Editing a minibinder against a sugar N-acetyltransferase

The target is UDP-4-amino-4,6-dideoxy-N-acetyl-beta-L-altrosamine N-acetyltransferase from Pseudomonadota.

Target sequence: MSTPNSRFVPLSAELLEVIRVWRNSPRISDKMLSNQPISAAQQQSWFVGLEGDTERRYLVFCQEQTPVGMLYFTAITPARCSWGCYIGAEAVWPGSGLLLEVAALDYAFDRLGVDCLHAEVLDFNLPPQRMHKVFGYRLVTTQPDALQRNGQQHALLHYEYACAEWQANRDKVIASLPRQIREGIARISFTDY

Starting binder sequence: MEEEEDEDLRRIREALFEFMVETLREIAAEFPREIRDLAERLLDRFFDLLSRDGRDLASEEPLDRFFEFFERFMNRVRRRR

Every structure and binding effect described here is predicted by computation rather than measured.

What does L63I do in the binder's third helix? Prediction: the edit is strongly beneficial, and this variant becomes the baseline. Leucine only grazes the target's S176 and P178, whereas isoleucine rests against P178. The binder's first helix also gains contacts: L9 with target A175, I12 with V173, and R13 through a hydrogen bond to the S176 backbone. Binder F19 and F67 lose target P127 and W93, respectively. Branching closer to the backbone may help seat both helices against this stretch of the target.

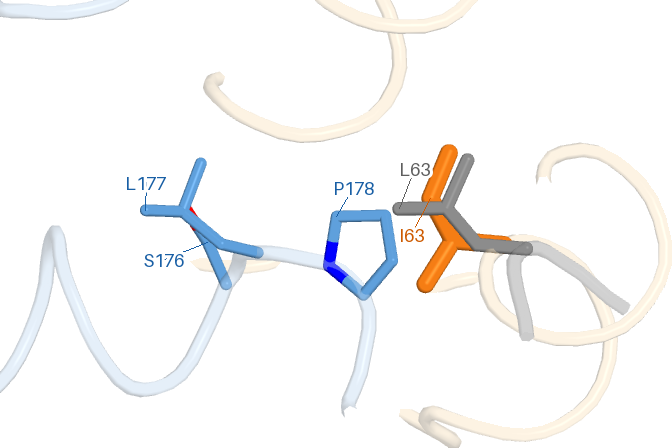
L63I, with the old side chain in gray, the new one in orange and target S176, L177 and P178 in blue. These views use one predicted model apiece and draw its polar contacts as dashes; some don't hold up in repeat predictions, and the text doesn't count them.

What about F67Q, a turn further along? Prediction: this is strongly deleterious. The phenylalanine lies against target P94, G95, P178, Q180 and I181, and with glutamine the binder cannot be placed reliably. A flexible, polar side chain is probably a poor substitute for a broad ring on this largely nonpolar patch.

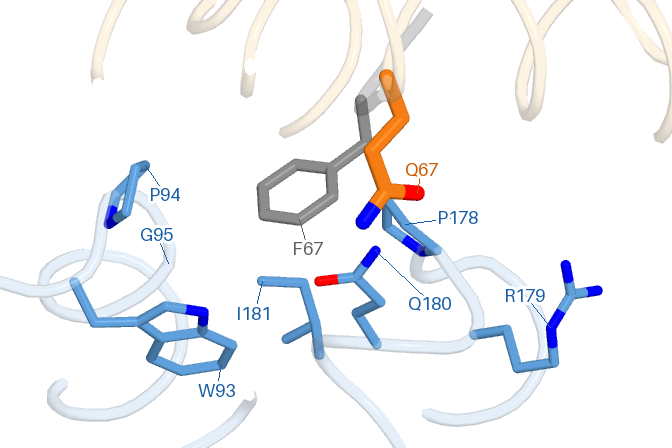
F67Q laid onto the baseline pose, with target W93 to G95 and P178 to I181.

How do L9Q, E18Q and I63Q fare together? Prediction: the combination is deleterious. Binder position 9 moves from target A175 and S176 to K172, position 63 now only brushes P178, and position 18 has no lasting contact either way. Binder E22 gains a salt bridge to target R130, while E71 loses its hydrogen bond to Q180. Making the hydrophobic positions 9 and 63 polar is a plausible cause, though neither edit is isolated.

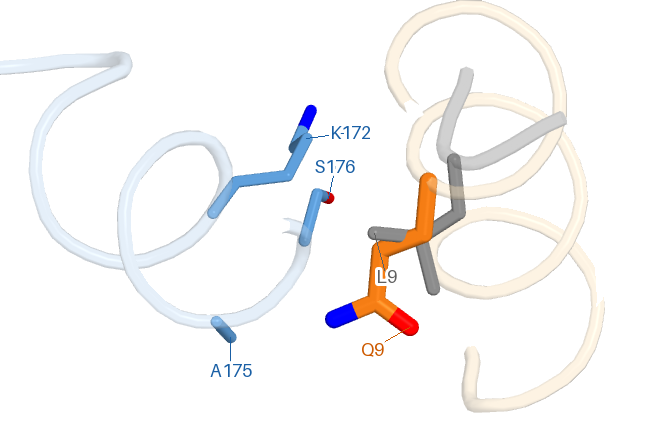
L9Q beside target K172, A175 and S176.

What follows from E22R, E60I and F67T? Prediction: a strongly deleterious effect, with no dependable model of the complex. In the baseline, binder E22 touches target R130, E60 forms a salt bridge with R182, and F67 lies against P94 and P178. The edits put a positive charge near an arginine, remove a charge pair and take away the ring, so any of them could contribute.

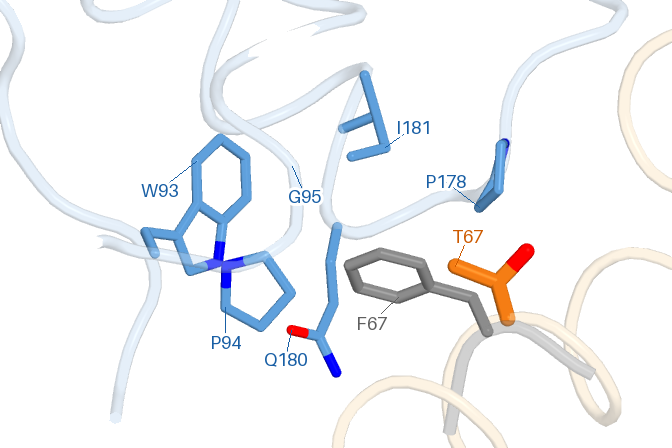
F67T laid onto the baseline pose, with target W93, P94, G95, P178, Q180 and I181.

What happens with E5R and A15N in the first helix? Prediction: the pair is beneficial, and both edits join the baseline. Binder E5 has no stable partner, while arginine just reaches target K172 and A175. Asparagine at 15 keeps alanine's contact with target V134 and adds K133. The wider coverage may explain the gain, but the credit cannot be divided.

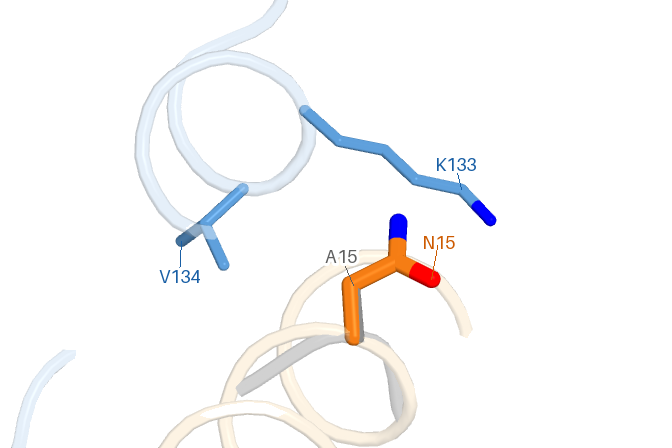
A15N next to target K133 and V134.

How does the design respond to E3T, D8Y and E71F? Prediction: this variant is deleterious. Binder position 3 stays out of the interface. Tyrosine at 8 touches target N169, K172 and V173 but gives up aspartate's salt bridge to K172. Phenylalanine at 71 meets target M1, W93 and P94 but cannot make glutamate's hydrogen bonds to W93 and Q180. The added surface apparently does not repay the lost polar interactions.

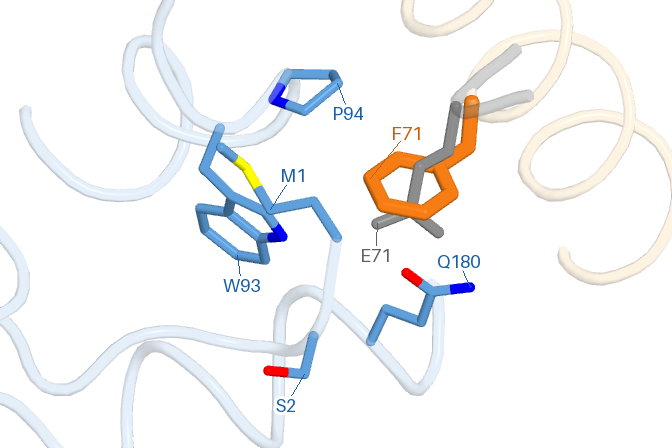
E71F with target M1, S2, W93, P94 and Q180.

What if F67L is paired with R72S? Prediction: the result is strongly deleterious, and the binder's placement becomes uncertain. Binder R72 has no regular target partner in the baseline, whereas F67 contacts target G95, P178, Q180 and I181. Suspicion therefore falls on the leucine, suggesting that position 67 needs a ring as well as hydrophobicity, although R72S may play a part.

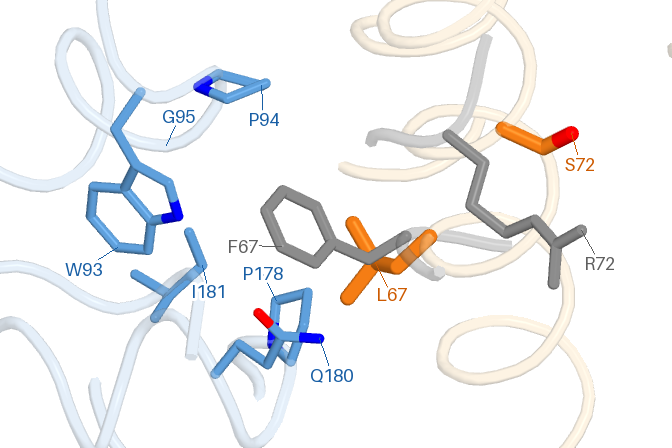
F67L and R72S laid onto the baseline pose, with target W93, P94, G95, P178, Q180 and I181.

And I12V with E71F? Prediction: together they are strongly deleterious. Valine, one carbon smaller than isoleucine, keeps target S176 but no longer reaches V173. Binder F71 again trades the hydrogen bonds to target W93 and Q180 for contact with M1 and W93. This variant fares worse than the earlier one containing E71F, which hints at a cost from I12V without isolating it.

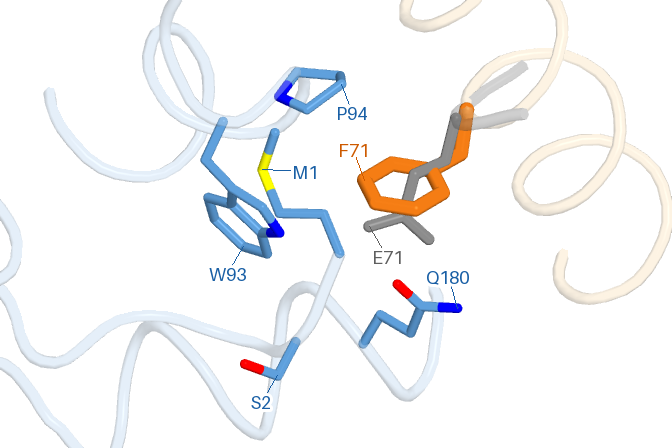
E71F in this variant, near target M1, S2, W93, P94 and Q180.

What does N75V do, late in the third helix? Prediction: it is neutral, so the baseline keeps N75. Asparagine only skims target P94, and valine makes no persistent contact, so there seems to be little to lose.

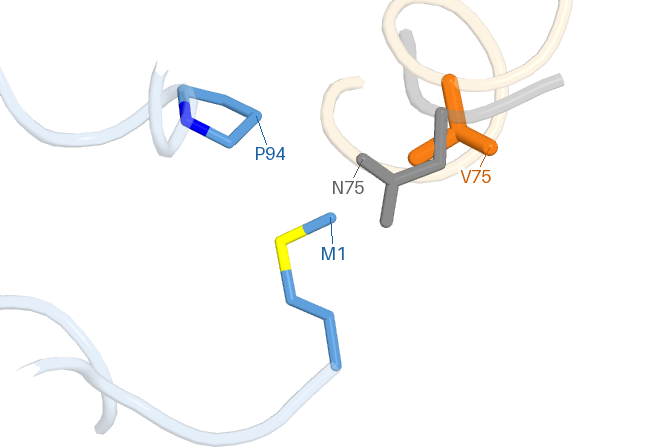
N75V with target M1 and P94.

What comes of I12V, N15D and E68M? Prediction: the net effect is deleterious. Aspartate at 15 keeps target K133 and V134 and adds a salt bridge to K133. However, valine at 12 again loses V173, and methionine at 68 exchanges a salt bridge with R179 for a glancing touch on Q180. Binder L16 also loses target L177, and F19 swaps L98 for P127. The new charge pair seems unable to offset these losses.

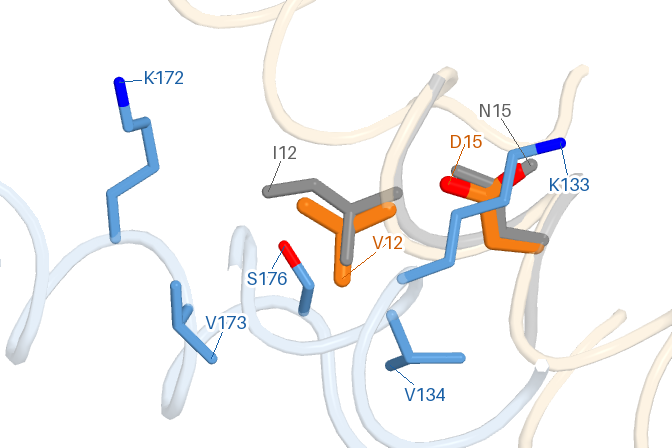
I12V and N15D with target K133, V134, K172, V173 and S176.

How about R10G, in the first helix? Prediction: this single edit is strongly deleterious. Neither residue holds a contact with the target, and binder E18 even gains a salt bridge to target K133, so the contacts do not explain the result. Glycine makes a backbone more flexible and may destabilize the helix that presents the binder's L9, I12 and R13.

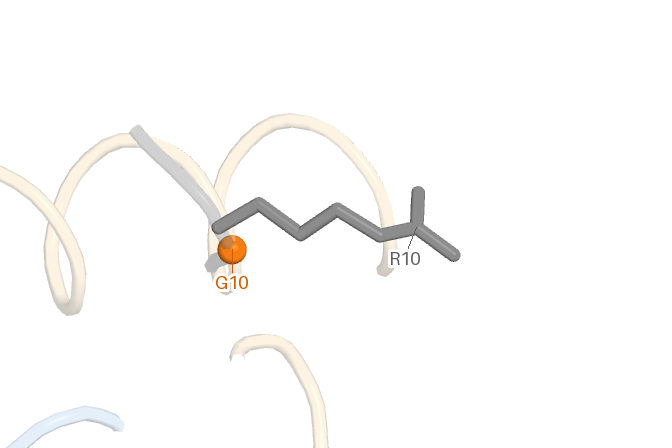
R10G, with no target residue close enough to be drawn.

What is the effect of N75K and R81E near the binder's C-terminus? Prediction: neutral, and neither edit is kept. Faint contacts from binder N75 to target P94 and from R81 to E90 disappear, as does the contact between binder M74 and P94. These interactions appear to contribute little.

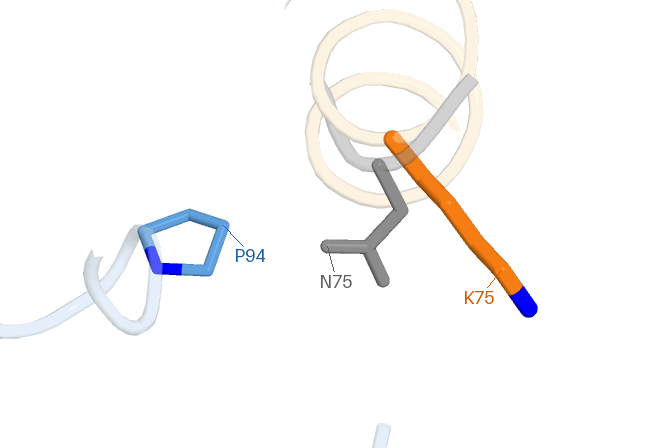
N75K beside target P94.

Where does L9M leave the design? Prediction: the swap is neutral, and L9 stays. Leucine leans on target A175 and S176, while methionine leans on K172 and A175, and binder F19 loses target L98. One sizeable hydrophobic side chain seems to serve about as well as the other.

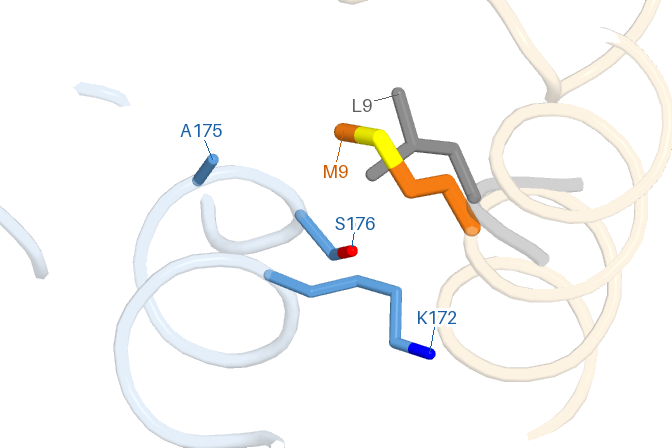
L9M with target K172, A175 and S176.

What do R5Y, F67Y and R78W do in combination? Prediction: they are beneficial, and all three enter the baseline. Tyrosine at 5 settles against target K172, which arginine only brushes. Tyrosine at 67 keeps the ring contacts with P178, Q180 and I181 and hydrogen bonds to the G95 backbone. Tryptophan at 78 loses arginine's hydrogen bond to the target's V92 backbone, but retains A91 and spreads over V92 and P94. Each change could help, and none is tested alone.

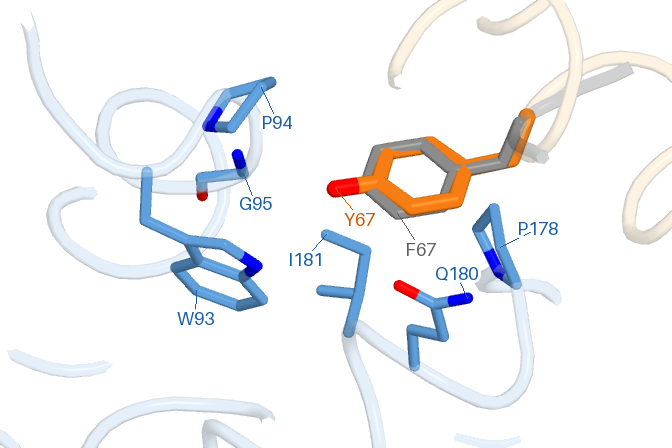
F67Y among target W93, P94, G95, P178, Q180 and I181.

How do I12V, V21I and N75V turn out? Prediction: the set is strongly deleterious. Valine at 12 once more loses target V173, binder position 21 remains outside the interface, and position 75 loses P94. Since N75V alone is neutral on an earlier baseline, I12V is the leading suspect, although the other edits cannot be excluded.

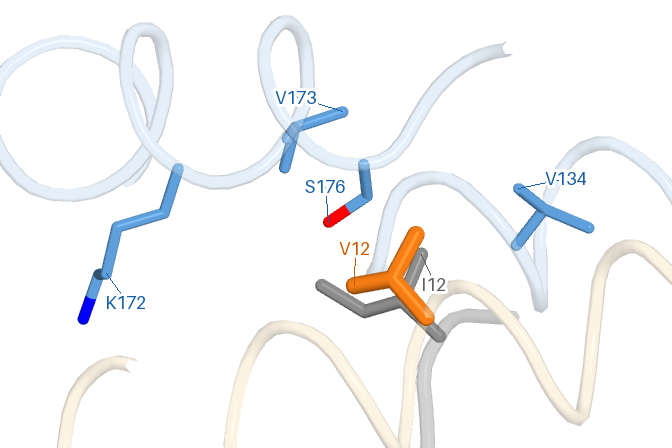
I12V with target V134, K172, V173 and S176.

The best design carries E5Y, A15N, L63I, F67Y and R78W relative to the start, and together these edits are predicted to be strongly beneficial, with a confidently modelled interface.

Final binder sequence: MEEEYDEDLRRIRENLFEFMVETLREIAAEFPREIRDLAERLLDRFFDLLSRDGRDLASEEPIDRFYEFFERFMNRVWRRR

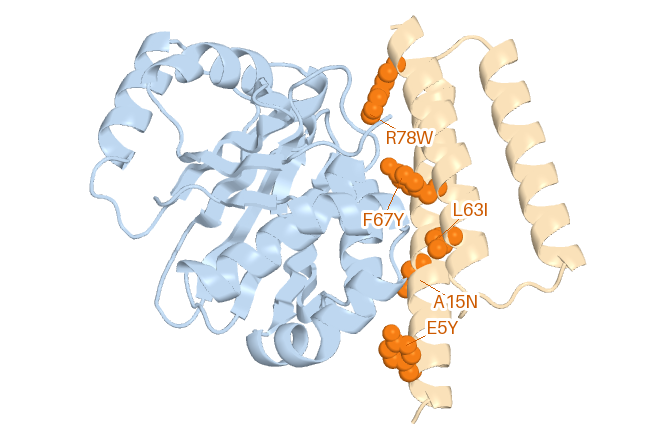
The final complex, with the target in pale blue, the binder in pale orange and side chains that differ from the start as orange spheres.

The predictions favor a binder whose third helix covers the target's surface around P94 and P178. They call for isoleucine at binder position 63 and an aromatic ring at 67, either phenylalanine or tyrosine, and they accommodate tryptophan at 78. The best design surrounds these with acidic residues: E60 facing target R182, D64 and E68 facing R179, and E71 hydrogen bonding to W93.

On the first helix, the favored designs keep a hydrophobic face of L9 (or methionine), I12, L16 and F19, with I12 reaching target V173. Alongside it, binder Y5 and D8 meet target K172, R13 hydrogen bonds to the backbone of A175 and S176, and N15 rests on K133 and V134. Binder positions 75 and 81 look tolerant of change.

The clearest things to avoid are glutamine at 67 and glycine at 10, each predicted to be strongly deleterious alone. On the less direct evidence of combined edits, the predictions also disfavor threonine or leucine at 67, valine at 12, glutamine at 9 and 63, and replacing the interface's acidic residues with hydrophobic ones.